# Designing a minibinder against FeoA

This site on FeoA, a small bacterial protein involved in ferrous iron uptake, poses a mixed chemical problem. An exposed strand offers backbone hydrogen bonds, while the surfaces beside it interleave nonpolar side chains with amides and charges. A binder has to cover the nonpolar parts without leaving buried polar groups unpaired.

Target sequence: MNLLTAPINTPLKIIKVKMEGIQERQLSNMGFVTESEIMIISESSGNLIVNVKDCRVAIGKEIAQKIVVRTK

Starting binder, 94 residues: SLPPKDVIIILARPPGPGMIEKSVAMYRLMKKLAEKAKTEEELMKLAEEELKNEKDEGFKEFFKFAAKFVFETGLYKKVSVEEYEKLLRELFGN

Backbone model:
């Protein structure tokens, strides 16, 4: 499922990030990589606060829709 | 190599050229507004005024959402704009 449709406050695992090149590389520096754990802390209108690798990141819906996750 | 848990990184759009500068600019503005606000309601009013000429409603919603979190957590009192930029450059810059 993409991250926009994932349940809030639920441990998730990243399966795929649908970005390439520099965008994929920059997101990977923040822990947006396959097998990383991610949790949605807050949601509003497709915008998310997520916890990934002990870091909190505010991401817009364009980013969120490109992150594929599953429940752990 | 990652920032402390009480720091939020602000990414409205997929990263690319100028990402650091854009994120720093957003944090700078959010911090300025949070310092003026006494309540979350006041923060939202200040943000709406600041963004009155912004035509991208999605960006306005993102900005207000992230600013609320900066205000709620007290992040604006803990992290200077300079510290925020340094963290981003350590993560994304060379």
């Amino acid at each position: 499922m993409n991250l926009l449709t994932a349940p809030i406050n639920t441990p998730l695992k990243i399966i795929k990030v649908k970005m390439e090149g520099i965008q994929e590389r920059q997101l990977s520096n923040m822990g947006f990589v396959t097998e990383s754990e991610i949790m949605i802390i807050s949601e509003s209108s497709g915008n998310l606060i997520v916890n990934v690798k002990d870091c909190r990141v505010a991401i817009g819906k364009e980013i969120a829709q490109k992150i594929v996750v599953r429940t752990k | 190599s990652l920032p402390p848990k009480d720091v939020i990184i602000i990414l409205a759009r997929p990263p690319g050229p100028g990402m650091i500068e854009k994120s720093v600019a957003m944090y700078r503005l959010m911090k300025k507004l949070a310092e003026k606000a006494k309540t979350e309601e006041e923060l939202m009013k200040l943000a709406e005024e600041e963004l009155k000429n912004e035509k991208d409603e999605g960006f306005k919603e993102f900005f207000k959402f992230a600013a609320k979190f900066v205000f709620e957590t007290g992040l604006y009192k803990k992290v200077s704009v300079e510290e925020y930029e340094k963290l981003l450059r350590e993560l994304f810059g060379n």

Structures and outcomes alike are computed rather than measured, with each effect drawn from a comparison of predicted interfaces.

At the start, the binder's strand pairs with target R56, A58 and G60, and the following loop lies against target Q23, Q26 and E62. Binder helix 3 covers the sheet around target I49, and helix 4 ends near target M30. Each step mutates the reference, meaning the best design so far. Residues belong to the binder unless marked as the target's.

## The sheet face

Step 1 is F62Y/F65P/A66S. F62 rests on target N47 and A58 through G60, F65 covers target S42 through S44 and N47 through I49, and A66 grazes target A58. The predicted verdict is a large loss. The binder can no longer be placed reliably. Proline may disrupt helix 3, though its effect is not isolated.

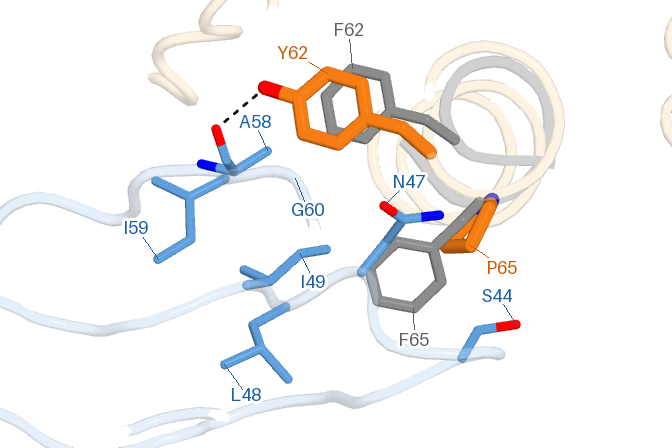
F65P and F62Y near target N47, I49 and A58, with old side chains gray, new ones orange and target residues blue. Here and below, any dashes link polar atoms that lie close in one sampled model; the text goes by what most predictions agree on, which may be fewer bonds.

Step 2 alters the binder by V7Q/A12K/F62L, replacing the same F62 ring and two residues that brush target R56 and G60. Its predicted grip is greatly loosened. Again no dependable binding arrangement emerges, so contacts cannot explain the result. Leucine may cover the sheet less well than a flat ring.

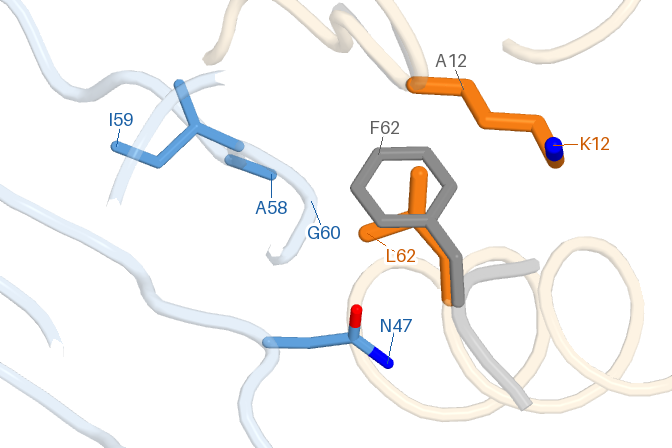
F62L and A12K beside target N47, A58, I59 and G60.

## The loop, strand and C-terminal edge

Step 3 is R13H/V70I/L75S. R13 forms a salt bridge with target E62, while the other two have no lasting target contact. With these mutations, predicted binding improves, and all three enter the reference. H13 only skims target E62 and I63, and P14 gains target Q23. The salt bridge appears dispensable, but the source of the gain is unclear.

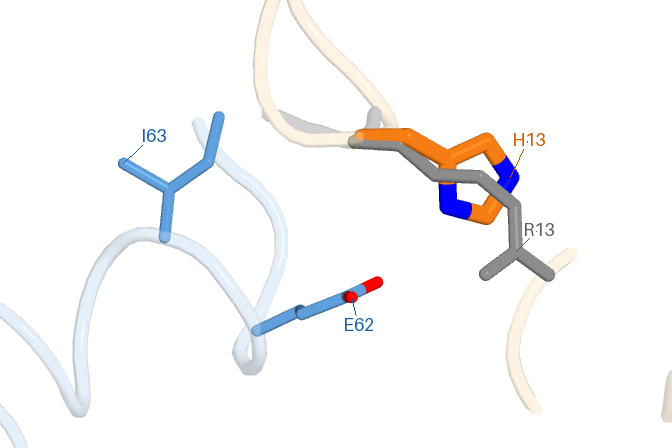
R13H beside target E62 and I63.

Step 4 makes I8A/L91V/F92Y. I8 grazes target R56 and A58, the L91 backbone hydrogen-bonds to target N29, and F92 lies on target Q26 and M30. The predicted binding outlook is negative. A8 meets target R56, V91 trades the hydrogen bond for packing on target M30, and Y92 keeps its partners. The lost bond or smaller aliphatic side chains may be responsible.

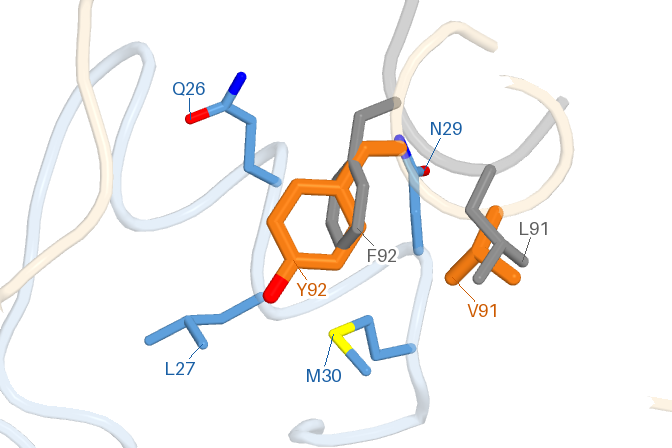
F92Y and L91V near target Q26, N29 and M30.

Step 5 is L2A/L11T. L2 has no stable target partner, whereas L11 packs against target M30 and V57 and pairs with the backbone of target A58 and G60. The computed verdict is a loss. T11 hydrogen-bonds to target A58 and touches target I63, but gives up the other partners. Threonine is probably too short and polar for this patch.

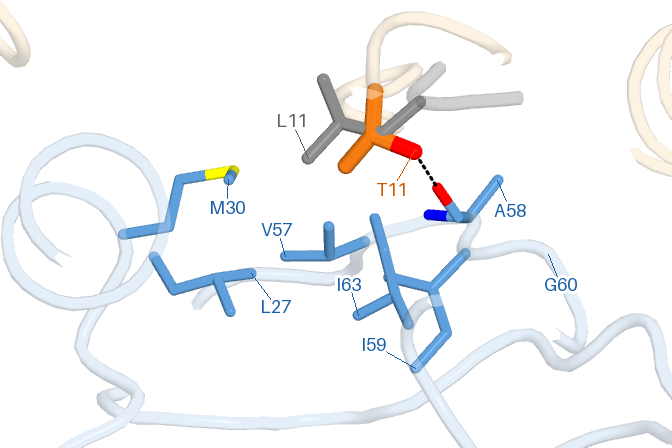
L11T among target M30, V57, A58, G60 and I63.

Step 6 alters the binder by H13G/P14G/Y84F. H13 skims target E62 and I63, P14 rests on both and on target M19 and Q23, and Y84 lacks a steady contact. The modelled grip loosens. Both glycines only brush the target, and L11 loses its bond to target G60. A more flexible loop may unsettle the adjoining strand.

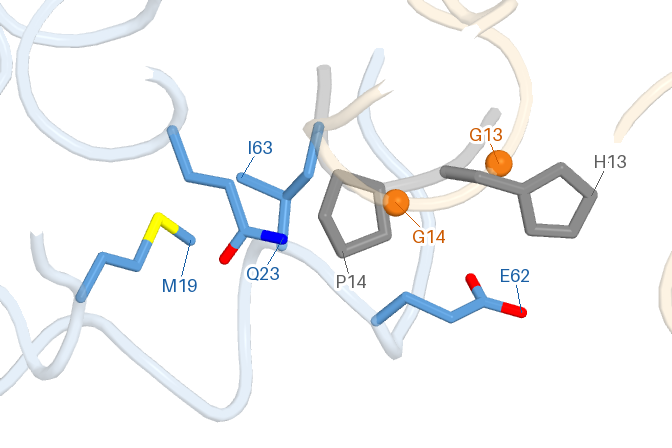
P14G and H13G near target M19, Q23, E62 and I63.

Step 7 is T39S/L87Y/F92V. Only F92 contacts the target consistently, at Q26 and M30. With this set, predicted binding improves, and it becomes part of the reference. V92 packs against target N29 and M30, with a backbone hydrogen bond to the former, and Y87 just reaches target C55. Binder M19 and L91 also settle onto target M30, so better enclosure of that methionine may contribute.

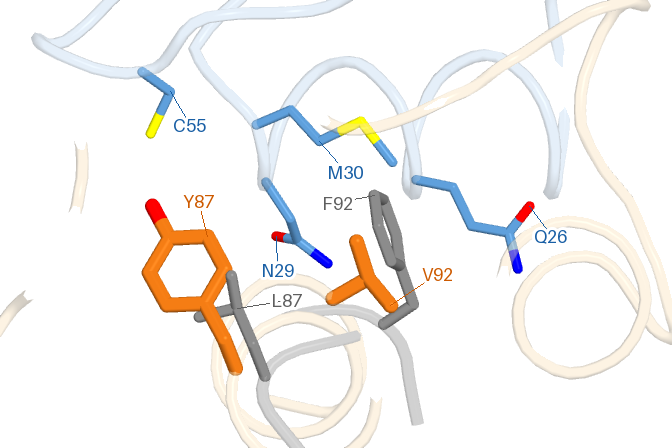
F92V and L87Y beside target Q26, N29, M30 and C55.

## The flanks of the strand

Step 8 makes P15Y/F65A/V92Q. P15 sits on target Q23, Q26 and L27, F65 spans the target sheet, and V92 meets target N29 and M30. The computed binding outlook is strongly negative. Y15 retains only target Q23, A65 scarcely reaches target S44 and N47, and Q92 hydrogen-bonds to the backbone of target Q26. That bond probably cannot repay so much lost packing.

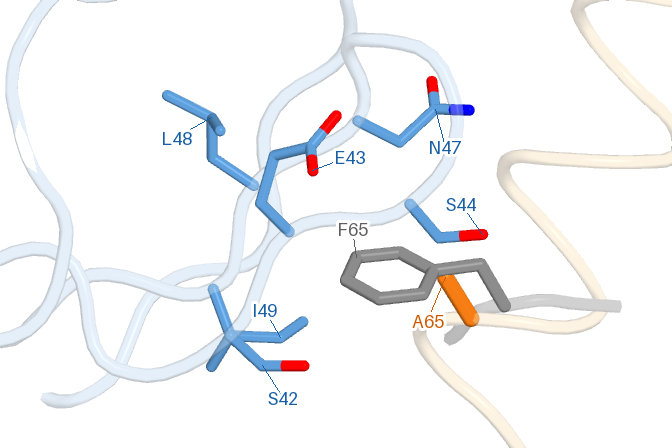
F65A over target S42, E43, S44, N47, L48 and I49.

Step 9, S75L/Y87L/V92F, restores three starting residues. S75 has no regular contact, Y87 grazes target C55, and V92 lies on target N29 and M30. The predicted verdict is a large loss. F92 adds target Q26 and L75 brushes target R56, but L87 loses contact and binder M19 leaves target M30. This supports the earlier replacements as a group without singling one out.

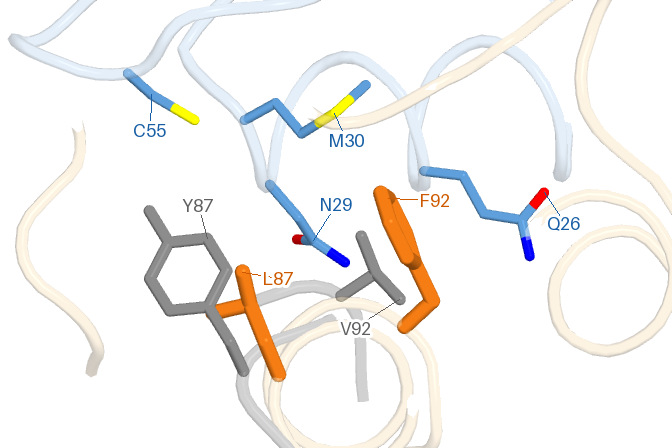
V92F and Y87L near target Q26, N29, M30 and C55.

## The paired strand and N-terminal loop

Step 10 alters the binder by I9M/P14Y. I9 pairs with the backbone of target R56 and A58 and touches target V57, while P14 rests on target M19, E62 and I63. The predicted grip stays about as it was, and the reference is unchanged. Y14 disengages, M9 lies across target I49 and R56 through A58, and I10 takes over the bond to target R56. The strand seems to slip in register, perhaps exchanging old contacts for comparable ones.

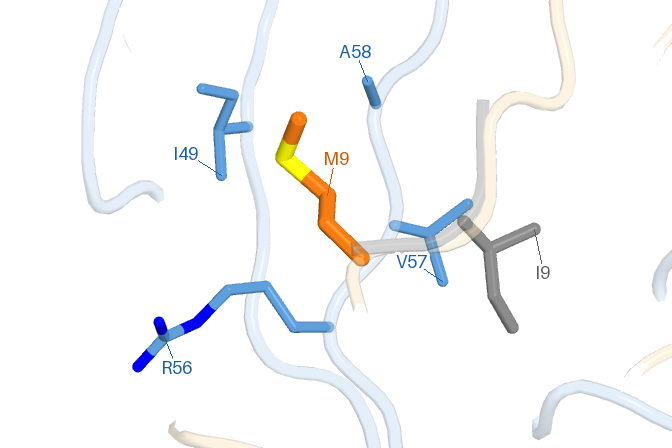
I9M beside target I49, R56, V57 and A58.

Step 11 is I9V/A66F/V92L. I9 pairs with the target strand, A66 skims target A58, and V92 contacts target N29 and M30. With these mutations, modelled binding weakens sharply. V9 keeps the pairing, F66 reaches target I49 and A58, and L92 meets target Q26 and M30. However, L11 loses its bond to target G60 and P14 loses packing. The bulk of F66 may wedge the surfaces apart.

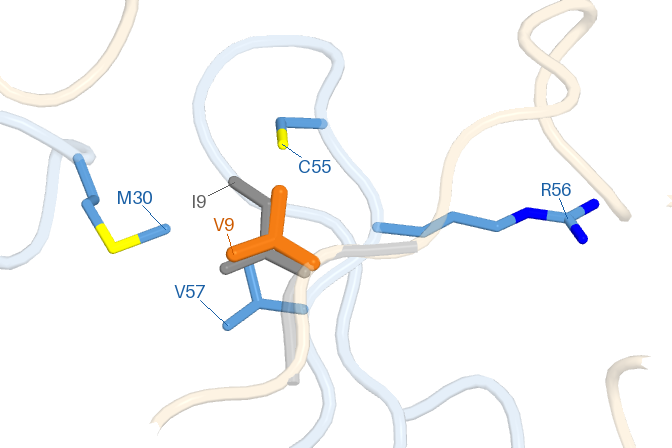
I9V near target M30, C55, R56 and V57.

Step 12 makes I8L/H13G/Y87L. In this reference, I8 leans on target R56, H13 hydrogen-bonds to target E62, and Y87 brushes target C55. The predicted binding outlook is negative. L8 spreads further over the sheet, but G13 and L87 lose those partners, and P14 leaves target M19 and E62. As in step 6, glycine may slacken the loop.

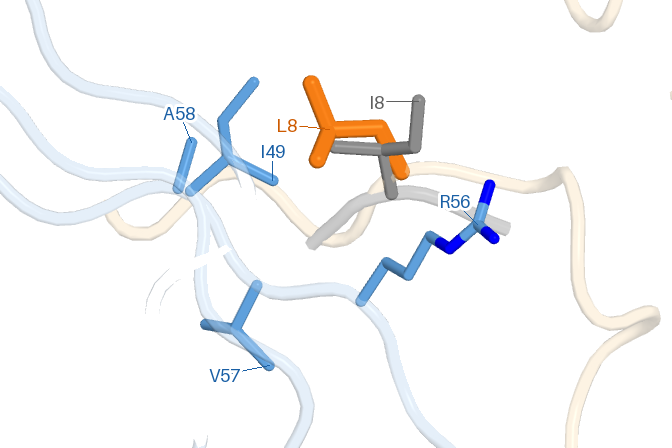
I8L beside target I49, R56, V57 and A58.

Step 13 is P4S/I10L. P4 has no persistent contact, and I10 lightly touches target A58. The computed verdict is a gain, and both mutations are carried forward. S4 hydrogen-bonds to the backbone of target D54, L10 remains peripheral, and I9 regains target M30. Serine plausibly tethers the N-terminal loop, though L10 may also contribute.

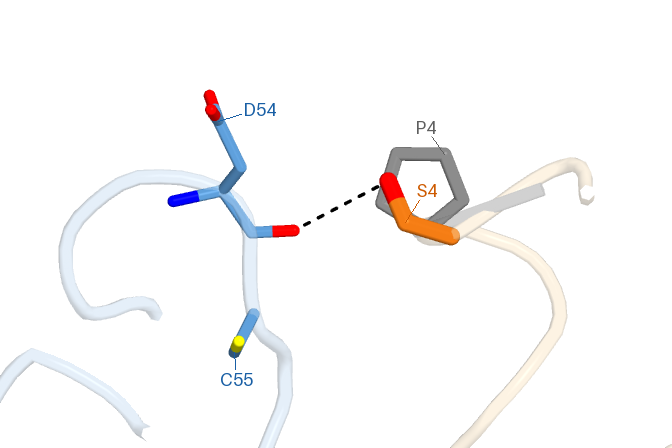
P4S near target D54 and C55.

## The nonpolar centre

Step 14 alters the binder by I8W/F62N. I8 rests on target R56, and F62 covers target N47 and A58 through G60. The expected grip is much looser. W8 keeps its partner, but N62 retains only target N47, and the hydrogen bonds to target G60 and E62 disappear. A small amide probably cannot replace the ring's broad packing.

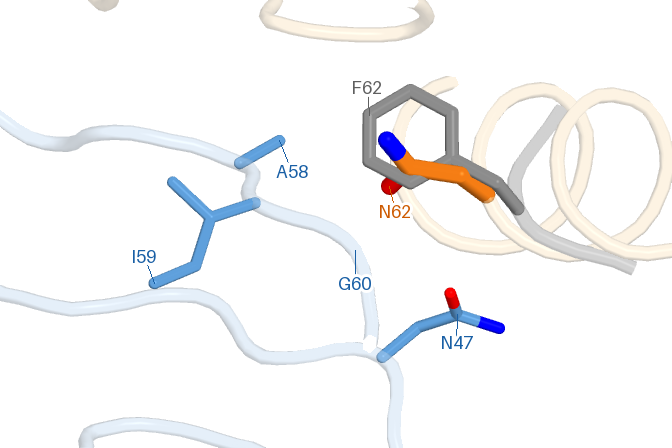
F62N over target N47, A58, I59 and G60.

Step 15 is L11Y/P15N/F69V. L11 nestles among target M30, V57, I59 and I63, P15 sits on target Q23, Q26 and L27, and F69 covers target I41, S42, I49 and R56. With this set, predicted binding weakens. Y11 hydrogen-bonds to target Q26 but loses target G60, N15 keeps just a backbone bond to target Q23, and V69 touches only target I49. Reduced nonpolar coverage is a likely cause.

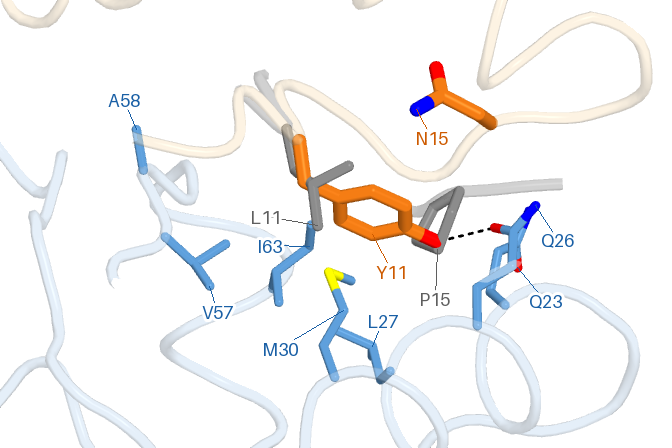
L11Y and P15N among target Q23, Q26, L27, M30 and I63.

Step 16 makes I9L/F62R/L91Q. I9 packs against target M30, C55 and V57, F62 occupies its patch around target A58, and L91 meets target N29, M30 and C55. The modelled binding outlook is strongly negative. L9 preserves its contacts, R62 loses target A58 and G60, and Q91 exchanges its packing for a backbone bond to target M30. The two polar replacements are the likelier culprits.

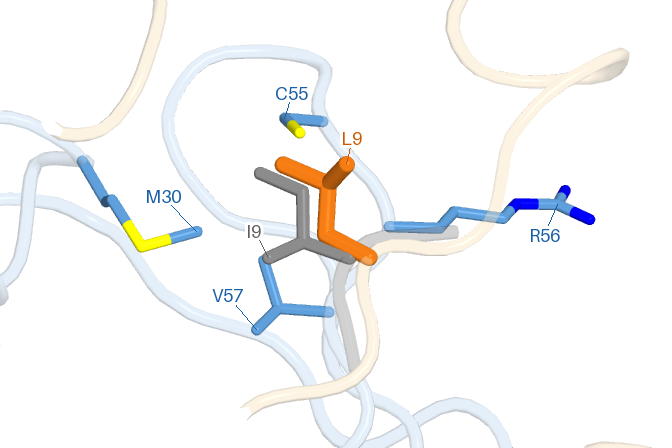
I9L beside target M30, C55, R56 and V57.

Step 17 is V7W/I9Y/V92N. V7 grazes target R56, I9 lies on target M30, C55 and V57, and V92 packs against target N29 and M30. The predicted verdict is a loss. W7 and Y9 keep the same partners, whereas N92 only skims target Q26 and N29. This suggests a cost to giving up nonpolar contact with target M30.

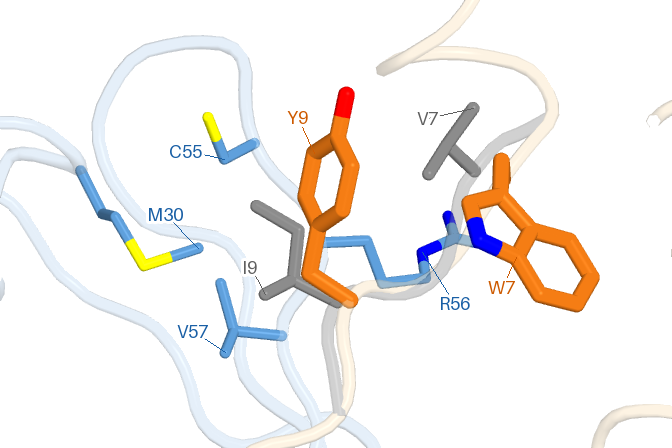
I9Y and V7W near target M30, C55, R56 and V57.

## The whole interface

The best design is the reference from step 13, predicted to bind far better than the start. It carries P4S/I10L/R13H/T39S/V70I/L75S/L87Y/F92V.

Final sequence: SLPSKDVIILLAHPPGPGMIEKSVAMYRLMKKLAEKAKSEEELMKLAEEELKNEKDEGFKEFFKFAAKFIFETGSYKKVSVEEYEKYLRELVGN

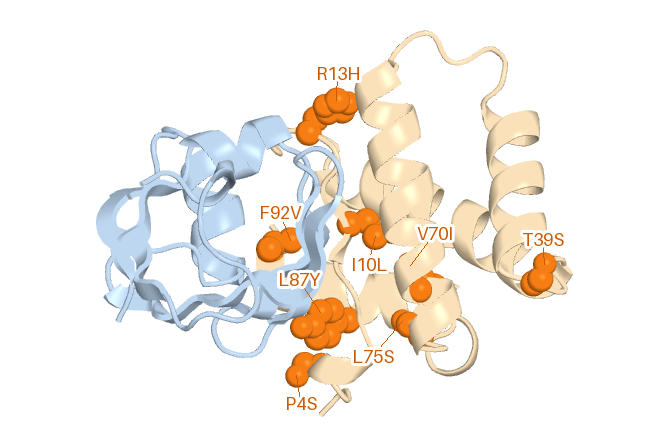
The final complex, with the target pale blue, the binder pale orange and side chains that differ from the start as orange spheres.

The predictions favor a binder strand paired with target R56, A58 and G60, with nonpolar I9 and L11 against target M30 and V57. They favor phenylalanines at 62, 65 and 69 over the sheet, P15 against the target helix, and L91 with a compact V92 around target M30. At the rim, S4 and H13 supply hydrogen bonds to target D54 and E62, and Y87 belongs to the preferred combination.

Because mutations come in groups, each single-position preference is an inference. The predictions disfavor designs that replace the helix 3 phenylalanines, crowd position 66, put glycine at 13, or place polar side chains at 11, 91 or 92. A new hydrogen bond appears most useful when the existing nonpolar packing survives alongside it.